Our starting design was a nanobody, modelled against an SRPBCC family protein from Actinomycetes, with its CDR2 and CDR3 loops doing most of the gripping.

The target: MGTPNGTAGHTRPGSPMPGSPMAWGATQAEWDRNYPSDDGLRPGWLRMVRAVPCAAPPDAVWPWLCQLQVAPYSYDLLDNRGRRSPRHLTPGLTDLTVGQDFMTIFQLEEFVTRSRLTLSVKPGGPTRLFGAGWITYAVEPDGRGSRLVGALAFPERRGVLGAVSNALLPWGDLVMMRKQLLTLADLAAR

The starting nanobody: QVQLVESGGGLAKPGGSLRLSCVATGTTFSLSRLGWYRQAPGKDRELVAEIIRRVTKYYADSVKGRFTISRDDAKNAVYLQMSDLKSEDTAVYYCNIIISRDRAVGIERYDYWGQGTRVTVSS

Co-folded model of the target and the binder:
């Protein structure tokens, strides 16, 4: 009855050149890996994979990924309404529940403890204001430390309204995610 | 072997309703993406509606407000409730299910398609 597996129904962009803004900091292997955020990709959507090294092992990084429940850890003025992101771990945040809020406008779609978690923009107001979007945050061992990866899937914005929307979106561009990943990596290594 | 069984297609009048069903069997995988596509004669297959993971739903602009996609995880099923049908909704409707298996920091994806169920909307 059913159709056999043949072609993946959800294509992704071809491999970018190393050093591309779409793959900032990521190795070819990290770019080539499939992430749960890729489930959000559709024709005309952008895929980005960013990565930073972290001196701390994954077990130390994971609680800081969970910490995104309470703050974005990027530019607080722009994406945290001026409130400072906590610089110490908040107790109890590693007990995750699918569907819970992250960073105000996101909801938790799935996770693998000490390895990854995936967020999507909440339906309704957040999607109308910021558009749909998906992020997987992943941490993988790298020697005594780790690699902290952010994989994104977002619709391409076009025209004047698209340009304005991209400027108002507090995360998803290179500057904001770079700051976020480096901040989390620094906090985990302390 | 994963198999998709589609049902609910047929003939309808403009303004009418149909409910499409797609039941997956033979899987031990978590469903990650469930959707309906359609293909009218002489045209490319297009996305109609989909559910991604838990609750995120997308609809083509041409069907928004008229079609509703839903899922029943206990039955491994996805449904498309079509209301206020129009002649341009005439097409073969295909169920698409993507099943993901976890791998360390990433996933493996397995893409399945139904054989299609015909929907005809005419006076």
């Amino acid at each position: 009855m059913g159709t056999p597996n043949g072609t993946a129904g959800h294509t992704r962009p071809g491999s970018p050149m190393p050093g591309s803004p779409m793959a900032w900091g990521a190795t070819q292997a990290e770019w080539d890996r499939n992430y749960p955020s890729d489930d959000g990709l559709r024709p005309g959507w952008l895929r980005m994979v960013r990565a930073v090294p972290c001196a701390a092992p994954p077990d130390a990084v994971w609680p800081w990924l969970c910490q995104l429940q309470v703050a974005p850890y990027s530019y607080d003025l722009l994406d945290n309404r001026g409130r400072r992101s906590p610089r110490h771990l908040t107790p109890g945040l590693t007990d995750l529940t699918v569907g819970q809020d992250f960073m105000t406008i996101f909801q938790l779609e799935e996770f693998v403890t000490r390895s990854r978690l995936t967020l999507s923009v909440k339906p309704g107001g957040p999607t109308r204001l910021f558009g749909a979007g998906w992020i997987t945050y992943a941490v993988e061992p790298d020697g005594r430390g780790s690699r902290l990866v952010g994989a994104l899937a977002f619709p391409e914005r076009r025209g004047v309204l698209g340009a304005v929307s991209n400027a108002l979106l507090p995360w998803g561009d290179l500057v904001m995610m770079r700051k976020q990943l480096l901040t989390l990596a620094d906090l985990a290594a302390r | 072997q994963v198999q998709l069984v589609e049902s609910g297609g047929g003939l309808a009048k403009p303004g009418g309703s149909l409910r499409l069903s797609c039941v997956a069997t033979g899987t031990t995988f978590s469903l990650s993406r469930l959707g309906w596509y359609r293909q009218a004669p002489g045209k490319d297959r297009e996305l109609v509606a989909e559910i991604i993971r838990r609750v995120t739903k997308y609809y083509a602009d041409s069907v928004k407000g008229r079609f509703t996609i839903s899922r029943d995880d206990a039955k491994n099923a996805v449904y498309l409730q079509m209301s206020d049908l129009k002649s341009e909704d005439t097409a073969v409707y295909y169920c698409n299910i993507i099943i993901s298996r976890d791998r360390a920091v990433g996933i493996e994806r397995y893409d399945y398609w139904g054989q299609g169920t015909r929907v005809t909307v005419s006076s």

Numbering runs sequentially along each chain, without an antibody scheme. All structures were computed, and each change in binding reflects a model's assessment of the variant's interface, not a measurement.

The binder's Arg53 and Arg109 formed salt bridges with target Asp39, while its Glu50 paired with Arg42 and its Asp102 with Arg116. CDR2 lay against the target's Gln107, Glu109 and Trp134, and CDR3 against its Arg33, Asn34 and Pro36. Each step modified the template, meaning the best design so far.

## Step 1: A104G

This CDR3 swap was predicted to be strongly advantageous and became the template. Ala104 had made no stable contact, whereas glycine grazed target Ser115 and Arg116. Elsewhere, binder Arg54 lost its backbone hydrogen bond to Glu109. Such modest changes hardly explain the gain, but glycine may have let the loop turn more comfortably.

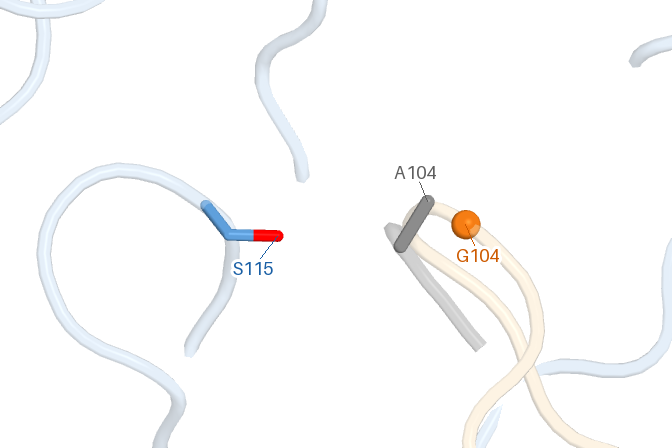
A104G beside target Ser115, with the old side chain gray, the new one orange and the target blue. Here and below, any dashes link polar atoms that lie close in one sampled model; the discussion ignores those that don't recur across predictions.

## Step 2: G104Q

Glutamine at the same position was predicted to be severely damaging. The light touch on the target disappeared, and binder Val105 came away from Ala138, although Arg54 recovered its bond to Glu109. A side chain here probably shifted the loop, so glycine stayed.

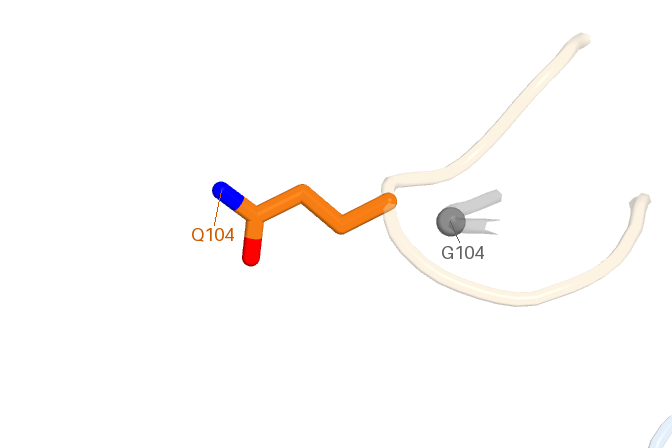
G104Q, with no target residue near enough to draw.

## Step 3: V55D and S100T

This pair was predicted to be advantageous, and both swaps joined the template. In CDR2, Val55 had rested on target Gln107 and Glu109. Aspartate hydrogen-bonded to Gln107, despite sitting near the like charge of Glu109. Binder Arg54 gained packing on Gly99 and bonds to Gln107 and Glu109. In CDR3, position 100 lost its faint contact with Asp39. The richer CDR2 network is a plausible cause, though neither swap was tested alone.

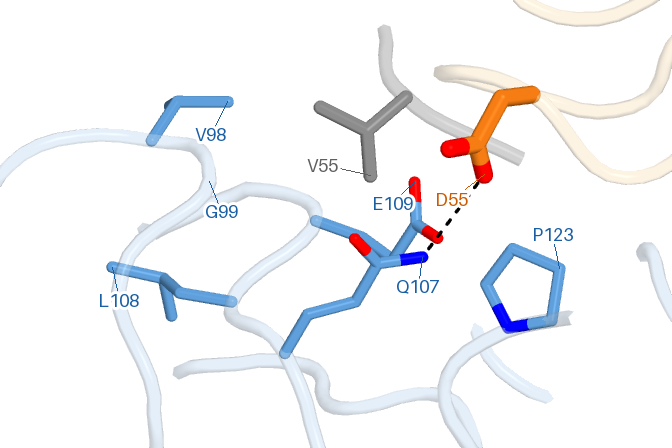
V55D among target Val98, Gly99, Gln107, Glu109 and Pro123.

## Step 4: R54H and G104P

Together, these were predicted to be highly damaging. The model found no reliable binding pose, so we cannot describe new contacts. Histidine lacks the reach Arg54 had used along target Val98, Gly99 and Gln107, and proline restricts a backbone that glycine leaves free. Either could have been responsible.

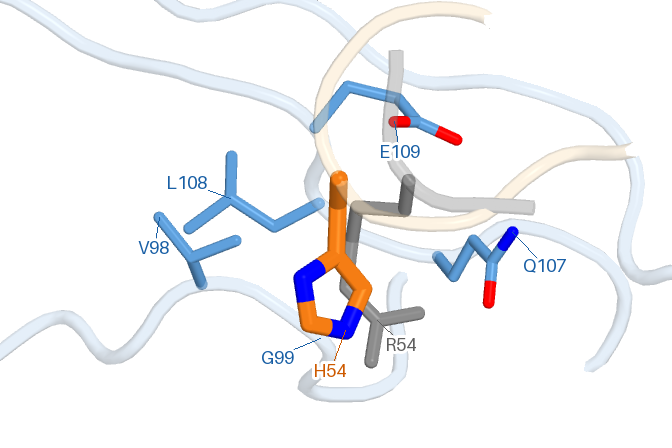
R54H near target Val98, Gly99, Gln107 and Glu109.

## Step 5: Y58P and G106D

Here the combination was predicted to be very damaging. In CDR2, proline still touched target Arg42, as tyrosine had. In CDR3, aspartate traded Gly106's backbone bond to Arg116 for contact with Arg33 and a bond to the Asn34 backbone. That trade may have been costly, or proline may have distorted the binder's strand.

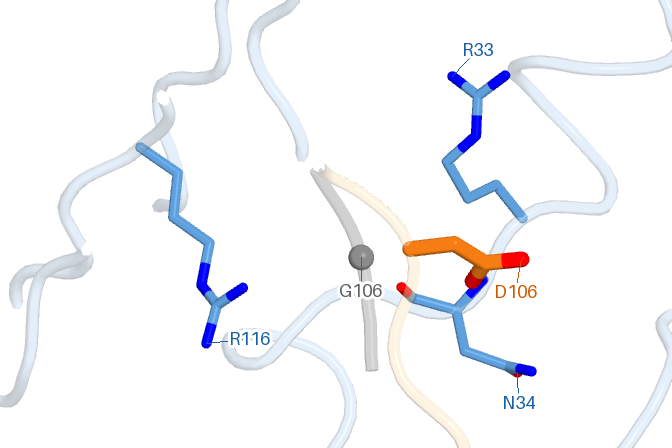
G106D beside target Arg33, Asn34 and Arg116.

## Step 6: R54W and R109Q

Replacing both arginines was predicted to be severely damaging, and the binder's placement became uncertain. Arg109 had bonded to target Asn34 and the Tyr35 backbone and paired with Asp39, a salt bridge that neutral glutamine cannot make. Tryptophan put a rigid ring in place of Arg54's flexible chain. We cannot divide the blame.

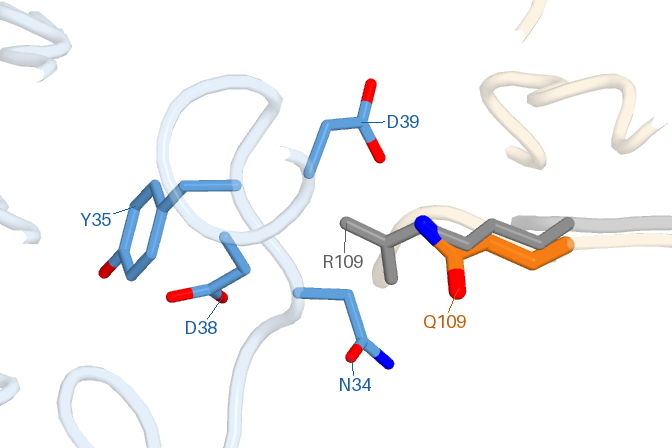
R109Q, laid onto the earlier design's pose, near target Asn34, Tyr35, Asp38 and Asp39.

## Step 7: D55E and G104L

These swaps were predicted to be heavily damaging. Glutamate kept aspartate's charge but lost the bond to target Gln107. Leucine only brushed Ser115, while its neighbours Val105 and Gly106 lost their holds on Ala138 and Arg116, respectively. Longer side chains may have unsettled either loop, or both.

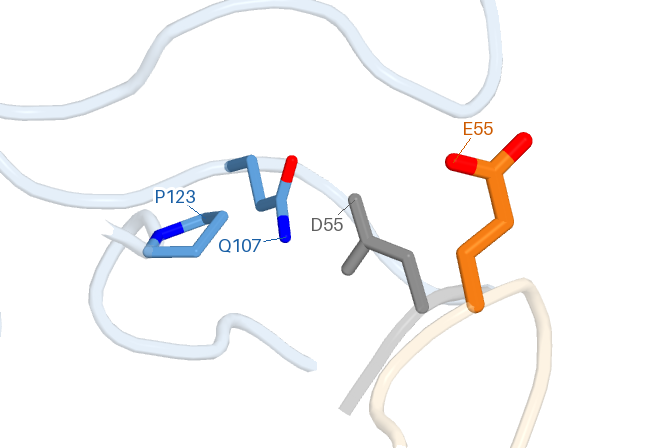
D55E near target Gln107 and Pro123.

## Step 8: E50Y

On its own, this CDR2 swap was predicted to be strongly damaging. Tyrosine packed on target Arg42 and hydrogen-bonded to it and to the Gly40 backbone, but the salt bridge was gone. Binder Arg53 also lost its pairing with Asp39 and its packing on Trp134. The new hydrogen bonds apparently could not replace those anchors.

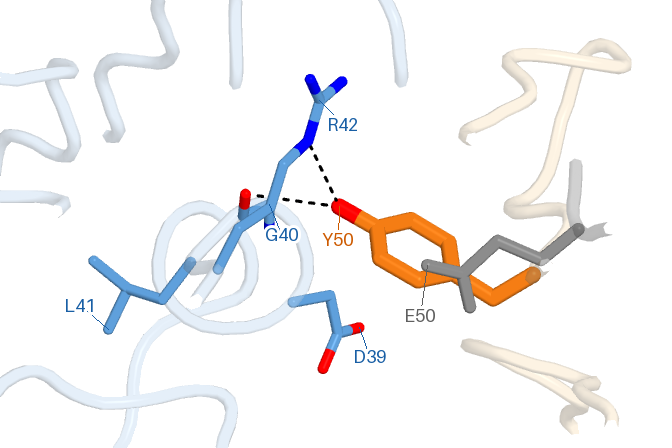
E50Y beside target Asp39, Gly40, Leu41 and Arg42.

## Step 9: G106E and I107V

This CDR3 pair was predicted to be tolerated, leaving the template unchanged. Glutamate reached target Arg33 and Asn34 while keeping the backbone bond to Arg116 that aspartate had lost. Valine retained isoleucine's backbone bond to Asn34 and contact with Pro36, but no longer packed on Asn34 or Tyr35. Gains and losses may have cancelled.

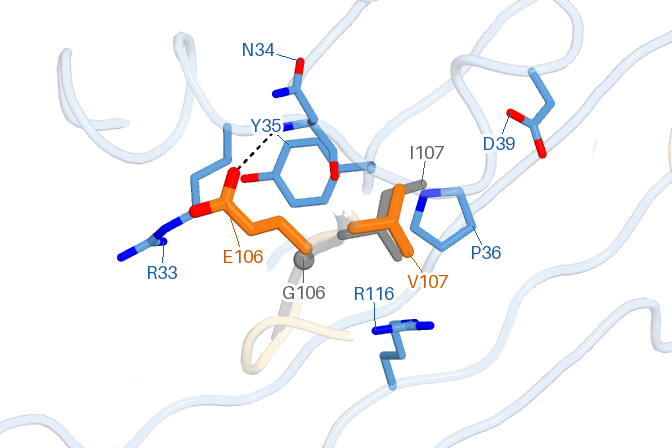
G106E and I107V near target Arg33, Asn34, Tyr35, Pro36 and Arg116.

## Step 10: G106I

Isoleucine here was predicted to be very damaging, and no dependable pose emerged. Since glutamate had been accommodated, at least alongside Val107, size alone seems an unlikely reason. A branched, nonpolar side chain may suit neither this backbone nor the polar surroundings of target Arg33 and Arg116.

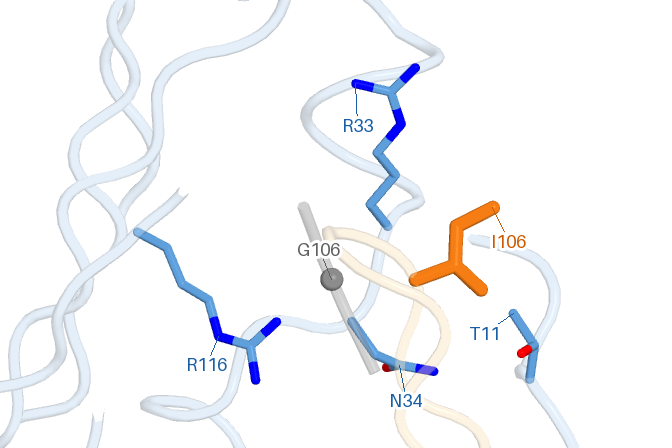
G106I near target Thr11, Arg33, Asn34 and Arg116.

## Step 11: F29Y

Adding a hydroxyl to this CDR1 ring was predicted to be advantageous, and the variant became the template. Neither residue touched the target consistently, so contacts do not explain the result. An indirect effect on loop shape is possible.

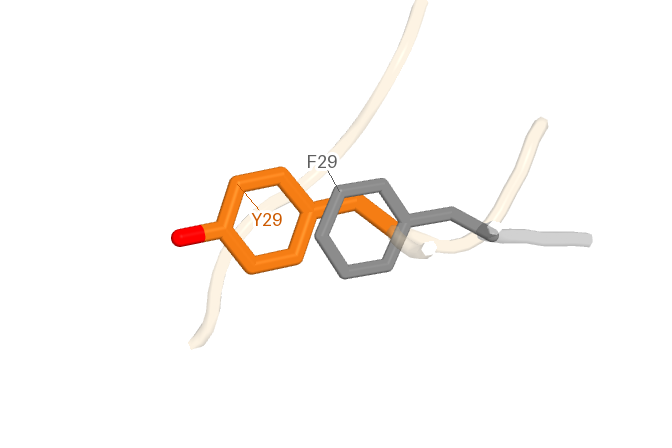
F29Y, with no target residue close enough to show.

## Step 12: S32R

This CDR1 swap was predicted to be severely damaging. Serine had only skimmed target Asp39, whereas arginine formed a salt bridge with Glu110. However, binder Glu50 lost Arg42, and Arg54 lost Gly99 and Gln107. The new bridge seems to have come at the expense of CDR2's fit.

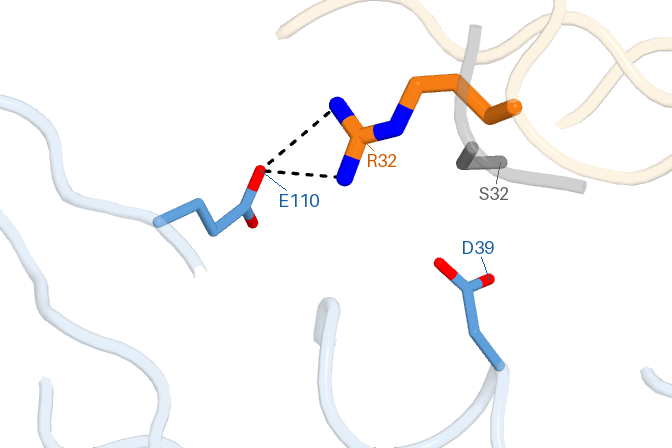
S32R near target Asp39 and Glu110.

## Step 13: I98G

Removing this CDR3 side chain was predicted to be tolerated, and the template kept its isoleucine. Neither residue made lasting contact with the target, which fits the lack of change.

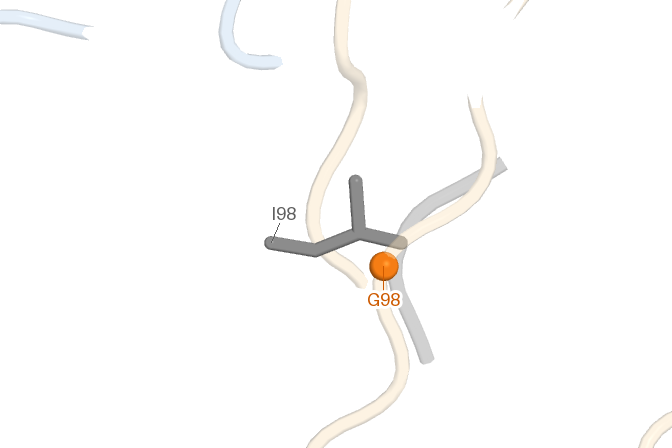
I98G, with no target residue within drawing range.

## Step 14: S32H

Histidine was predicted to be strongly damaging. Like serine, it only grazed target Asp39, so the contacts offer no explanation. Taken with arginine, it suggests that position 32 had little room for bulk.

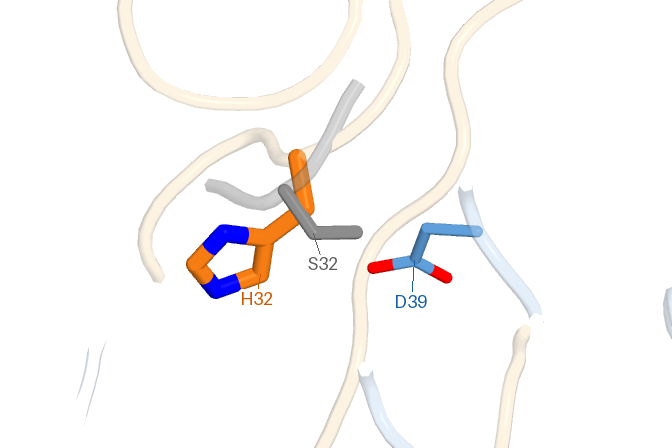
S32H beside target Asp39.

## Step 15: S32D and R54K

The two together were predicted to be highly damaging, with no trustworthy pose. Aspartate would put a negative charge near target Asp39. Lysine keeps Arg54's charge but lacks its broad hydrogen-bonding tip. Either might account for the loss.

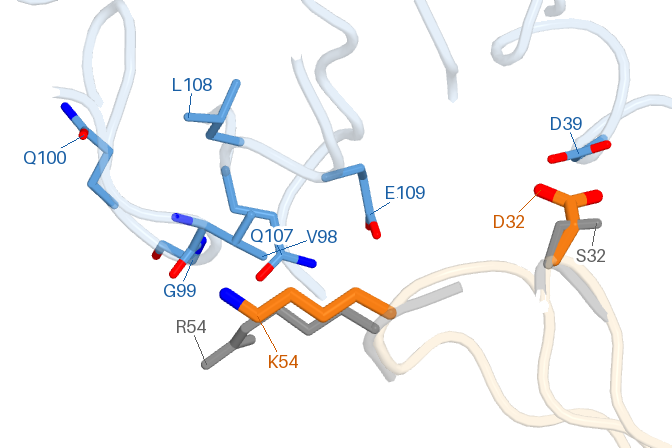
R54K and S32D, laid onto the earlier design's pose, near target Asp39, Val98, Gly99, Gln107 and Glu109.

## The overall best design

The best design came from step 11 and carried F29Y, V55D, S100T and A104G. It was predicted to be far better than the start, with a confidently modelled interface.

Its sequence: QVQLVESGGGLAKPGGSLRLSCVATGTTYSLSRLGWYRQAPGKDRELVAEIIRRDTKYYADSVKGRFTISRDDAKNAVYLQMSDLKSEDTAVYYCNIIITRDRGVGIERYDYWGQGTRVTVSS

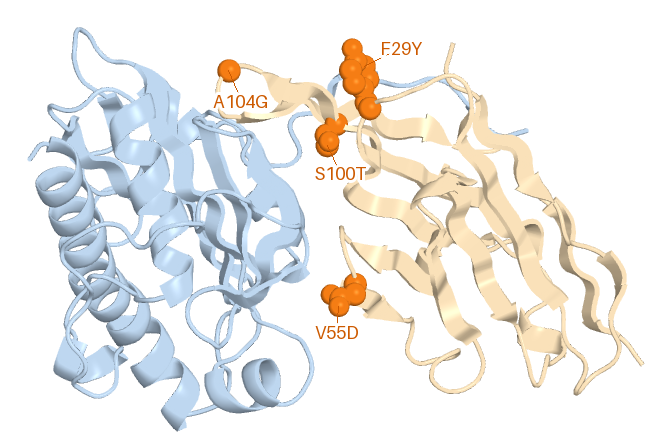
The final complex, with the target pale blue, the binder pale orange and side chains that differ from the start as orange spheres.

What did this target want? The predictions favored complementary charges: binder Arg53 and Arg109 at Asp39, Glu50 at Arg42, and Asp102 at Arg116. In CDR2, they favored long Arg54 and short Asp55 bonding to Gln107, though both were only changed in pairs, and Ile52 and Thr56 packing on Trp134. In CDR3, they favored glycine at 104, a backbone at 106 able to bond to Arg116, and aliphatic side chains at 105 and 107, against the target's Ala138 and Pro36. Away from the interface, they preferred tyrosine at 29.

They disfavored bulk at binder positions 32 and 104, isoleucine at 106, and new contacts gained at the cost of established salt bridges.